Side-chain swaps in a minibinder against a corrinoid adenosyltransferase

Target, from an Acholeplasmataceae bacterium: MKIYTKKGDRGKTDLIKKRVKKNDSKIHLVGELDELAVRMAELNYYLKGNFKDEIKVIDKVLFKVATLVIDVENTYNLEVTDEEVKYLENKIDLMEKEVPKLTKFITYDGTLEAIKASLVKTQVRKVERLLIAEELKENVLTFLNRLSDYFFVLARYLNHLEKVEERKREL

Starting binder, 63 residues: GKEKTPAELFEKAIDKIAENLKDGLTADEVIKIVLESVKEIGPEYSKEYGPTFLIMIYKEISK

Folding the sequences together gives this model.
């Protein structure tokens, strides 16, 4: 499927862009959601097995979040469900069983894929901060909050699989 | 019968938006026009393609 139209139709798209005010705060937020999607796709390149399936689930939920940001009337009756939040909680719990109990803050060091997971985590936190300004249902913010935890634990889990020692922050 | 390509549906939405252009539209006002255009394309396509078209249009106008 082509993602853009014929030359004449492209001219109409350009006219639309010229008439829209560019300082809309939702434009910034949707851009950061798009960056998050790209960062997740980058991480997914290095992931294996069940984690690729988990990224697909997360991507579908985040597509709903982007739609909810844009469509304030919720025309398509979309929601982030309790089951979707519980999905993340269950996956976090499974990974946490495999990693050492955390007693100090750790650095972002490790394997490339663990570092990529940490990058995704930081982008999730940026999106979460921006979403606070939007009038969205509680589960949207809860899902993003759990999602940052998911990627934090995933980074730890990926390092654990490769026997990488977690470097703790020293004061 | 009723099966239209996503590209044909997108083109119809763009045409509808162009017909309603005014100076100084907010993104929310553009989104309302998009939502109306998607409904006119066909209610059976609205749920399947509506969110995708909304995101695609919003990304285009945000460039």
């Amino acid at each position: 499927m082509k993602i853009y139209t014929k030359k004449g139709d492209r001219g109409k798209t350009d006219l639309i862009k010229k008439r829209v005010k560019k300082n809309d705060s939702k434009i910034h937020l949707v851009g950061e959601l798009d960056e998050l999607a790209v960062r997740m796709a980058e991480l997914n390149y290095y992931l294996k097995g069940n984690f690729k399936d988990e990224i697909k689930v997360i991507d579908k939920v985040l597509f709903k979040v982007a739609t909810l940001v844009i469509d304030v009337e919720n025309t398509y009756n979309l929601e982030v469900t309790d089951e979707e939040v519980k999905y993340l909680e269950n996956k976090i719990d499974l990974m946490e069983k495999e990693v050492p109990k955390l007693t100090k803050f750790i650095t972002y060091d490790g394997t490339l894929e663990a570092i990529k997971a940490s990058l995704v985590k930081t982008q999730v936190r940026k999106v979460e901060r921006l979403l606070i300004a939007e009038e969205l249902k509680e589960n949207v913010l809860t899902f993003l909050n759990r999602l940052s935890d998911y990627f934090f634990v995933l980074a730890r889990y990926l390092n654990h699989l490769e026997k990488v020692e977690e470097r703790k922050r020293e004061l | 019968g009723k099966e239209k390509t996503p590209a044909e549906l997108f083109e119809k939405a763009i045409d509808k938006i162009a017909e309603n252009l005014k100076d100084g539209l907010t993104a929310d006002e553009v989104i309302k026009i998009v939502l109306e255009s998607v409904k006119e394309i066909g209610p059976e396509y609205s749920k399947e393609y509506g969110p995708t078209f909304l995101i695609m249009i919003y990304k285009e106008i945000s460039k």

The site on the target is mostly helical. It includes a basic stretch from Lys12 to Lys21 that also holds Ile16, a surface bearing Ile27, Val30, Asp34, Phe63, Ala66, Thr67 and Ile70, and a loop running from Asp71 to Leu78. All structures and binding outcomes here are predictions from a model, and none has been measured in an assay.

Each trial alters the running best, initially the starting binder, and is compared with it. Swapped residues always belong to the binder.

Trial 1. The swaps are leucine in place of Ala18 in helix 1, glutamate in place of Lys22 and aspartate in place of Gly24 in the following loop, and glutamine in place of Lys59 in helix 3. The starting binder has no reliable placement on the target, so the old residues have no assignable contacts. The sequence containing these swaps is predicted to bind about as tightly as before. It too lacks a reliable placement and is set aside.

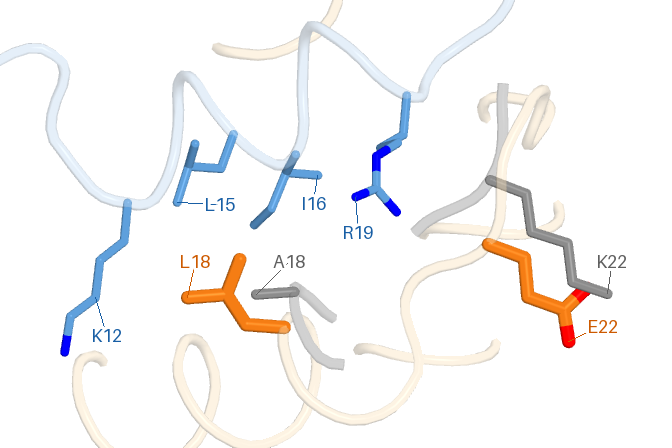
Leucine in place of Ala18 and glutamate in place of Lys22 near target Lys12, Leu15, Ile16 and Arg19, with old side chains gray, new ones orange and target residues blue. These views use one predicted model apiece and draw its polar contacts as dashes; the text follows the consensus of the predictions, so the two can differ.

Trial 2. Isoleucine goes in place of both Leu35 in helix 2 and Tyr58 in helix 3, again with no known prior contacts. With this pair, the binder is predicted to bind far more tightly, and it becomes the running best. The complex now has a defined pose, in which Ile58 rests against target Ile27, Val30 and Ile70, while Ile35 grazes target Ile70, Asp71 and Thr75. A compact aliphatic side chain plausibly suits the nonpolar patch under position 58, though the two swaps are not tested separately.

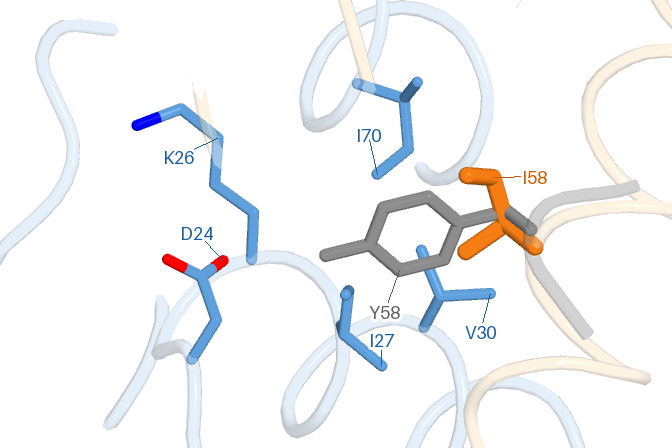
Isoleucine in place of Tyr58, with target Asp24, Lys26, Ile27, Val30 and Ile70.

Trial 3. This trial puts valine in place of Leu21, glycine in place of Ile31, valine in place of Ile55 and arginine in place of Lys59. On the target, Leu21 contacts Ile16 and Arg19, Ile31 contacts Lys26 and Ile70, Ile55 contacts Phe63, Ala66 and Thr67, and Lys59 forms a salt bridge with Asp34. For this binder, the set is predicted to help binding, and all four swaps are carried forward. Both valines keep the old partners, Gly31 only brushes target Ile70, and Arg59 keeps the bridge while reaching target Phe63. Binder Gly24 and Leu25 gain backbone hydrogen bonds to target Arg19, and binder Asp28 no longer lies close to the like charge of target Asp24. Smaller side chains may let the binder settle differently, but no single swap can be credited.

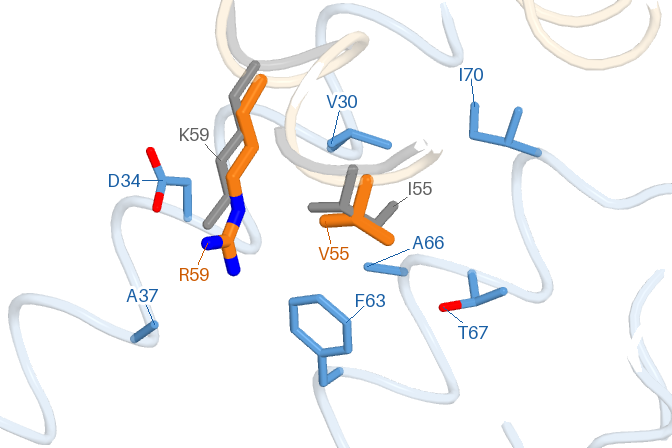
Valine in place of Ile55 and arginine in place of Lys59, with target Val30, Asp34, Phe63, Ala66, Thr67 and Ile70.

Trial 4. Proline goes in place of Leu54, a helix 3 residue lying against target Ile70 and Asp71. Predicted affinity following this swap falls sharply, and the running best stands. Pro54 makes only glancing contact with target Ile70 and Tyr76, and binder Leu25, Ile61 and Lys63 each lose a contact. Proline lacks leucine's reach and has no amide hydrogen to offer the helix, so both packing and backbone geometry may suffer.

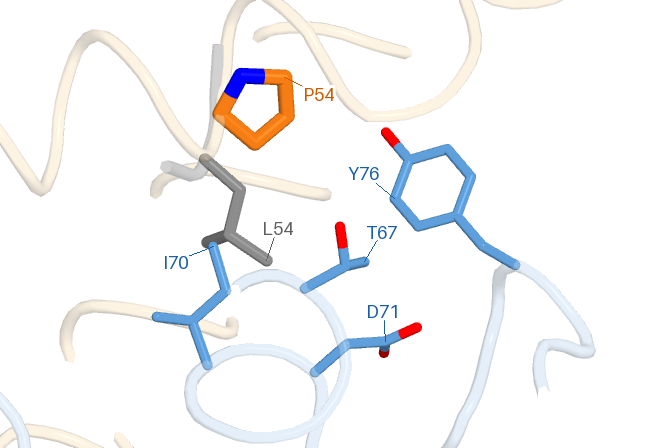
Proline in place of Leu54, with target Thr67, Ile70, Asp71 and Tyr76.

Trial 5. The swaps are glutamine in place of Glu11, which sits against the like-charged target Asp9, and glutamate in place of Asp28, which forms a salt bridge with target Lys26. Per the model, the pair probably leaves recognition of the target intact, and it is not kept. Gln11 removes the charge conflict, while Glu28 gives up the bridge and contacts target Val72. These effects may cancel, or both may be minor.

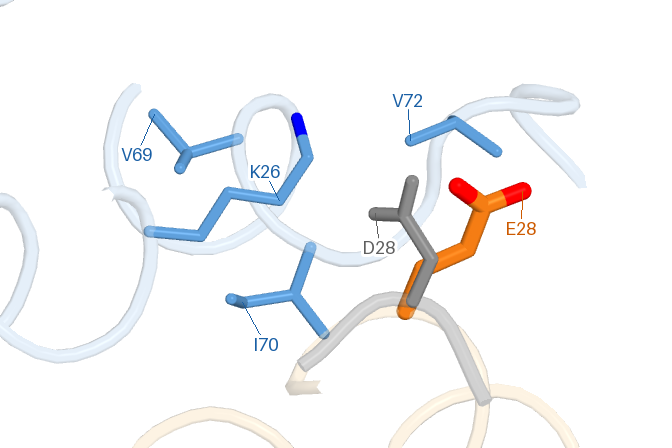
Glutamate in place of Asp28, with target Lys26, Val69, Ile70 and Val72.

Trial 6. Arginine goes in place of Phe10, which leans on target Tyr4, and glutamine in place of the terminal Lys63, whose backbone hydrogen-bonds to target Lys17. Were the binder to take on both, the predicted result would be essentially no change in binding, so the running best stays. Arg10 forms a salt bridge with target Asp9, and Gln63 only skims target Lys17 and Asp34. Trading contacts at these outlying positions appears to matter little.

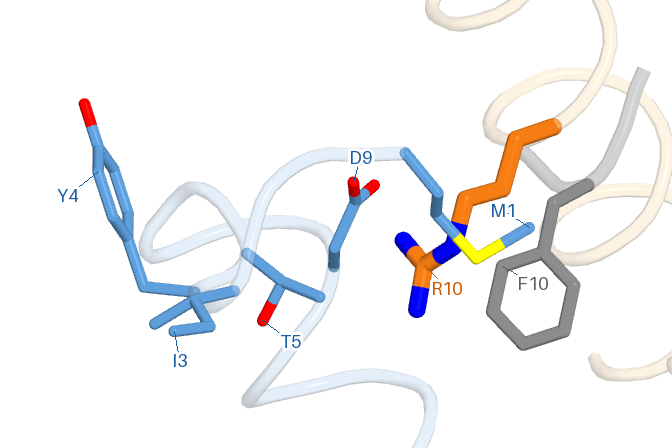
Arginine in place of Phe10, with target Met1, Ile3, Tyr4, Thr5 and Asp9.

Trial 7. Aspartate goes in place of Leu25, a loop residue that touches target Val20 and makes backbone hydrogen bonds with target Arg19 and Lys21. The sequence containing this swap is predicted to bind more tightly and becomes the running best. Asp25 retains only the bond to target Lys21, but binder Ala18 now contacts target Ile16, and binder Val21 gains a backbone hydrogen bond to target Arg19. The loop may seat better, and a negative charge may suit this basic stretch, although Asp25 forms no salt bridge.

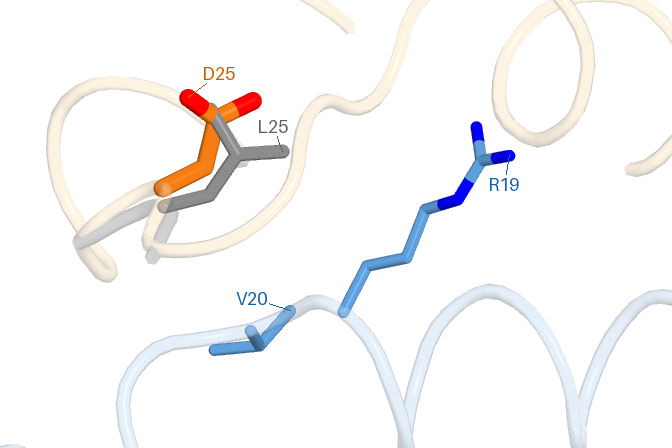
Aspartate in place of Leu25, with target Arg19 and Val20.

Trial 8. Phenylalanine goes in place of Leu54, which contacts target Ile70 and Asp71. With this swap, the binder is predicted to bind far more loosely, and leucine is retained. Phe54 keeps both partners and adds target Thr67 and Tyr76, while binder Pro51 loses target Thr67. The longer contact list does not explain the result. The rigid ring may fit this space poorly and displace neighboring residues.

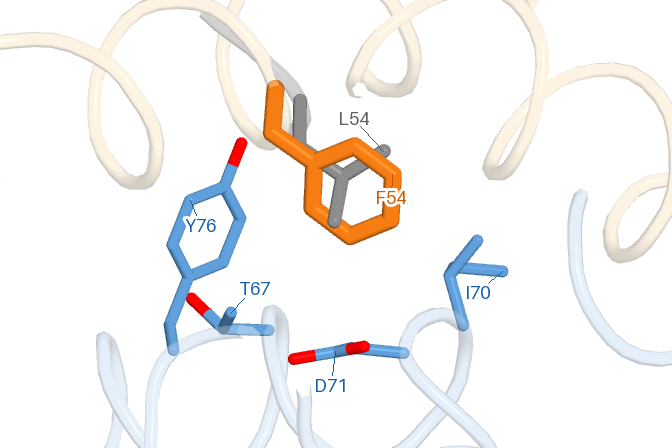
Phenylalanine in place of Leu54, with target Thr67, Ile70, Asp71 and Tyr76.

Trial 9. This trial puts proline in place of Asp15, isoleucine in place of both Lys32 and Ser46, and alanine in place of Met56. Asp15 forms a salt bridge with target Lys12, Lys32 and Ser46 graze target Glu73 and Tyr76 respectively, and Met56 has no lasting contact. For this binder, the set is predicted to hinder binding, and it is dropped. Pro15 touches target Lys12 without the bridge, Ile46 rests on target Tyr76, and Ile32 and Ala56 have no regular partner. The lost charge pair and a proline inside helix 1 are plausible causes, though neither is isolated.

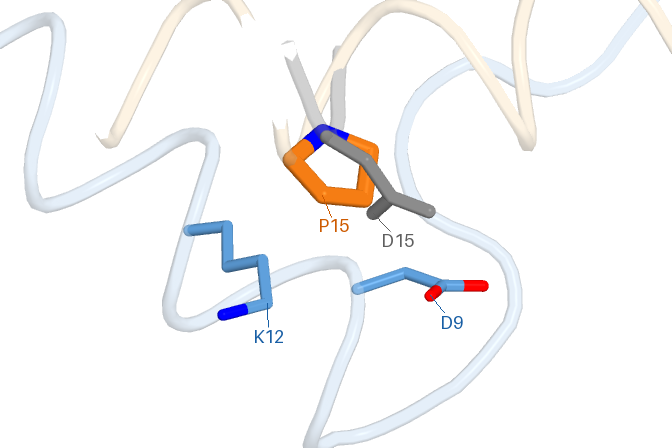
Proline in place of Asp15, with target Asp9 and Lys12.

Trial 10. The swaps are asparagine in place of Glu3, which has no lasting target contact, and glutamine in place of Lys63, whose backbone bonds to target Lys17. Predicted affinity, with the running best as reference, is maintained, and neither swap is adopted. Asn3 also stays clear of the target, and Gln63 again loses the hydrogen bond. Together with trial 6, this suggests that the terminal bond is dispensable.

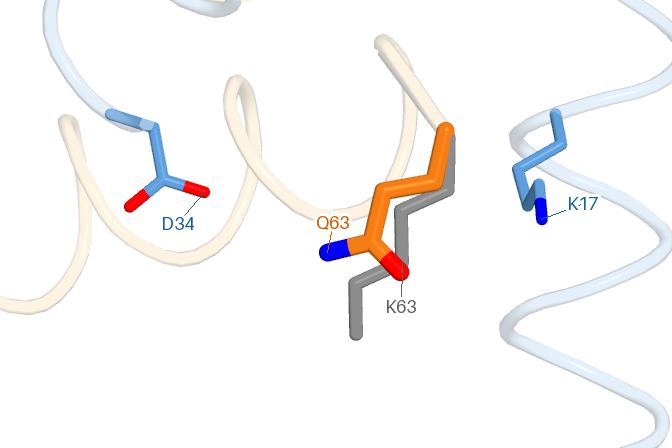
Glutamine in place of Lys63, with target Lys17 and Asp34.

Trial 11. Tryptophan goes in place of both Glu11 and Asp25, glutamate in place of Asp15, and asparagine in place of Arg59. Glu11, Asp15 and Arg59 form salt bridges with target Lys6, Lys12 and Asp34 respectively, and Asp25 has its backbone bond to target Lys21. Per the model, these swaps probably impair recognition of the target, and the running best stands. Glu15 and Trp25 preserve the old interactions, but Trp11 and Asn59 lose their bridges and merely touch target Asp9 and Asp34. Weaker charge pairing is a reasonable explanation, although binder Ala27, Glu60 and Ile61 also lose contacts.

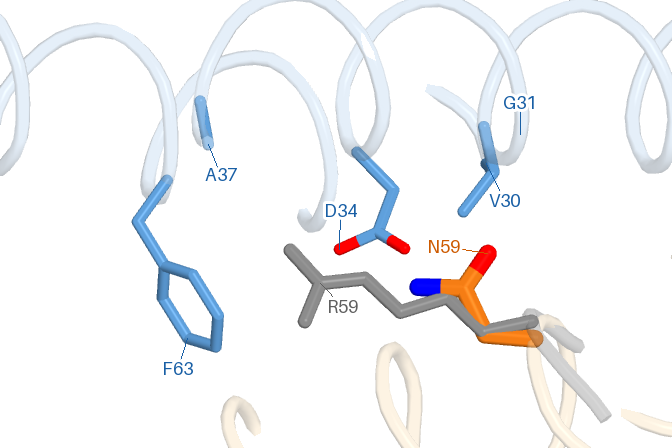
Asparagine in place of Arg59, with target Val30, Gly31, Asp34, Ala37 and Phe63.

Trial 12. The swaps are tryptophan in place of both Asp15 and Val55, phenylalanine in place of Ile17, and glutamine in place of Gly24. On the target, Asp15 pairs with Lys12, Val55 sits against Phe63, Ala66 and Thr67, Ile17 touches Ile16, and Gly24 bonds to the Arg19 backbone. Were the binder to take on all four, the predicted result would be a large loss of binding, so none is kept. The model can no longer place the binder reliably. Every swap adds bulk at a contact position, so crowding is plausible, perhaps especially at position 55.

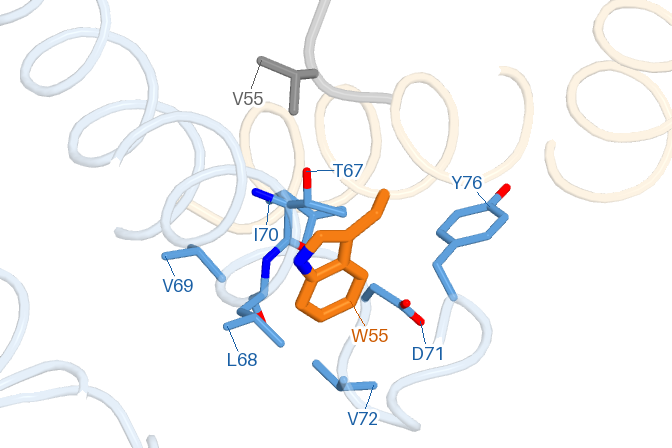
Tryptophan in place of Val55, with the variant laid onto the earlier design's pose near target Thr67, Ile70, Asp71 and Tyr76.

Trial 13. Serine goes in place of Thr5, which lies in the opening loop and has no lasting target contact. The sequence containing this swap is predicted to bind with about the same tightness, and threonine stays. Ser5 has no regular partner either, and losing a methyl group away from the interface probably matters little.

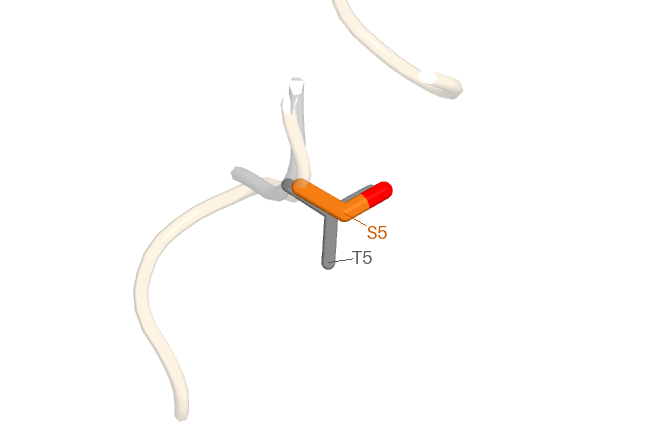
Serine in place of Thr5, with no target residue near enough to be drawn.

Trial 14. This trial puts serine in place of Lys22, aspartate in place of Gly24, tyrosine in place of Ile58 and lysine in place of Arg59. Lys22 grazes target Arg19, Gly24 bonds to that residue's backbone, Ile58 covers target Ile27, Val30 and Ile70, and Arg59 pairs with target Asp34. With these swaps, the binder is predicted to bind far more loosely, and they are discarded. All four new residues keep the old partners, so the contacts do not explain the loss. Trial 2 removed Tyr58 with a large predicted gain, which points to a poor fit for the ring, but neither trial isolates it.

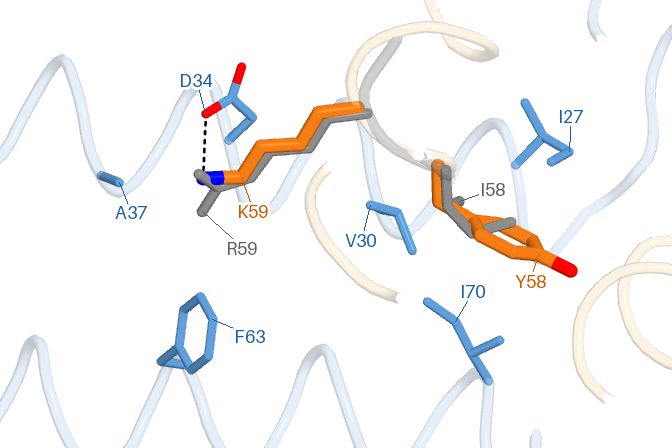
Tyrosine in place of Ile58 and lysine in place of Arg59, with target Ile27, Val30, Asp34, Phe63 and Ile70.

Trial 15. The swaps are histidine in place of Ile35, valine in place of Ser46, tyrosine in place of Leu54 and asparagine in place of Val55. On the target, Ile35 contacts Asp71, Thr75 and Tyr76, Ser46 brushes Tyr76, Leu54 contacts Ile70 and Asp71, and Val55 contacts Phe63, Ala66 and Thr67. For this binder, the set is predicted to hinder binding greatly, and it is not kept. Tyr54 hydrogen-bonds to the backbone of target Ile70 and Asn55 to target Thr67, while Val46 rests on target Tyr76. However, His35 keeps only target Thr75, and binder Ile58 loses target Ile70. The new polar bonds apparently cannot make up for disturbed nonpolar packing.

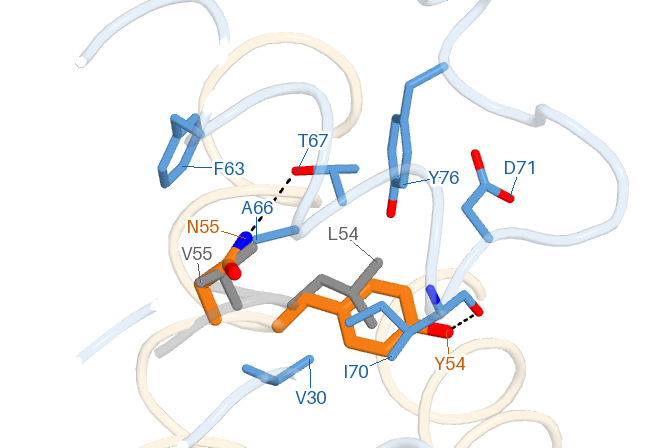
Asparagine in place of Val55 and tyrosine in place of Leu54, with target Val30, Phe63, Ala66, Thr67, Ile70 and Asp71.

Trial 16. Histidine goes in place of Leu54, which lies against target Ile70 and Asp71, and proline in place of Glu60, which touches target Thr13. Predicted affinity following the pair decreases steeply, and the running best stands. No dependable pose remains from which to read contacts. A polar ring at position 54 or a proline disrupting helix 3 could be responsible, as could both.

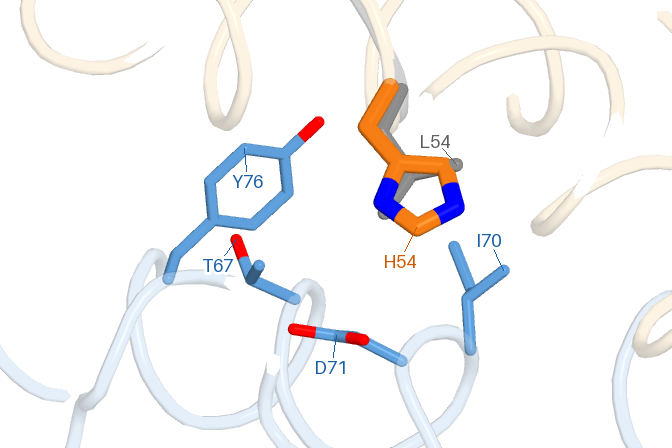
Histidine in place of Leu54, with target Thr67, Ile70, Asp71 and Tyr76.

Trial 17. The swaps are isoleucine in place of Leu54, which contacts target Ile70 and Asp71, and glutamine in place of Arg59, the salt-bridge partner of target Asp34. Per the model, the pair probably impairs recognition of the target, and it is set aside. Ile54 keeps target Ile70 but exchanges Asp71 for Tyr76, and Gln59 touches target Asp34 without a bridge. The loss is smaller than in the other trials at position 54, perhaps because isoleucine most resembles leucine, and it may owe something to the missing charge.

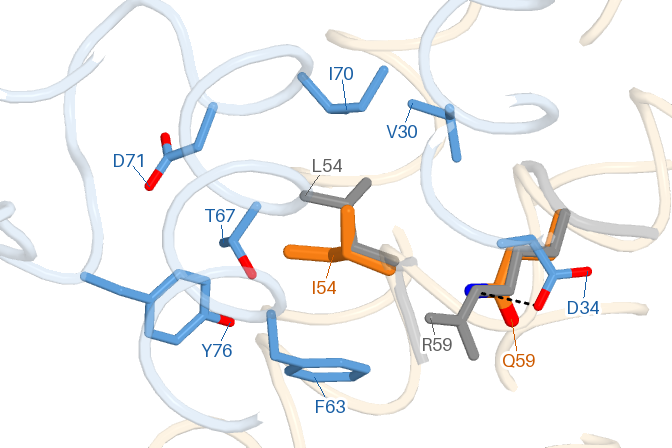
Isoleucine in place of Leu54 and glutamine in place of Arg59, with target Asp34, Phe63, Thr67, Ile70, Asp71 and Tyr76.

The best design overall comes from trial 7 and carries Val21, Asp25, Gly31, Ile35, Val55, Ile58 and Arg59 as its changes. It has a confidently modelled interface and is predicted to bind far better than the starting binder.

Final binder: GKEKTPAELFEKAIDKIAENVKDGDTADEVGKIVIESVKEIGPEYSKEYGPTFLVMIIREISK

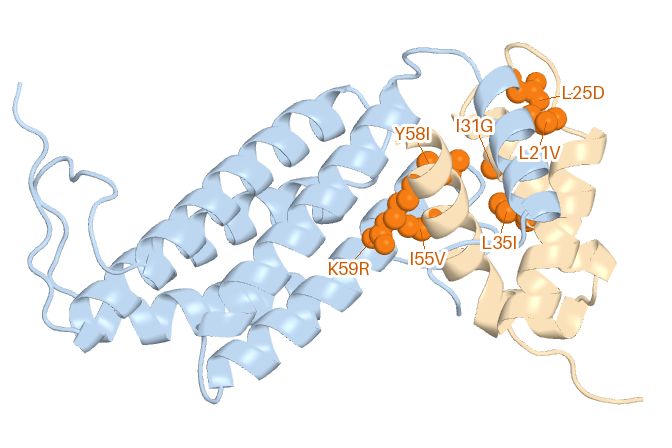
The final complex, with the target pale blue, the binder pale orange and side chains that differ from the start as orange spheres.

The predictions favor an interface built on compact aliphatic side chains in binder helix 3. Leu54 lies against target Ile70 and Asp71, Val55 against target Phe63, Ala66 and Thr67, and Ile58 against target Ile27, Val30 and Ile70. Binder Ile35 and Pro51 extend this packing to the target loop around Tyr76. The evidence is firmest at position 54, where proline and phenylalanine each cause a large predicted loss on their own.

Around this core, the predictions favor a positive residue at binder position 59 facing target Asp34 and an acidic one at position 15 facing target Lys12, though both preferences rest on combined swaps. They also favor aspartate over leucine at position 25, in a loop that hydrogen-bonds through its backbone to target Arg19 and Lys21. Binder positions 3, 5, 10 and 63 appear tolerant of the swaps tried. The predictions argue against aromatic rings or polar groups at positions 54, 55 and 58, against prolines introduced into the helices, and against assuming that more contacts mean a better fit.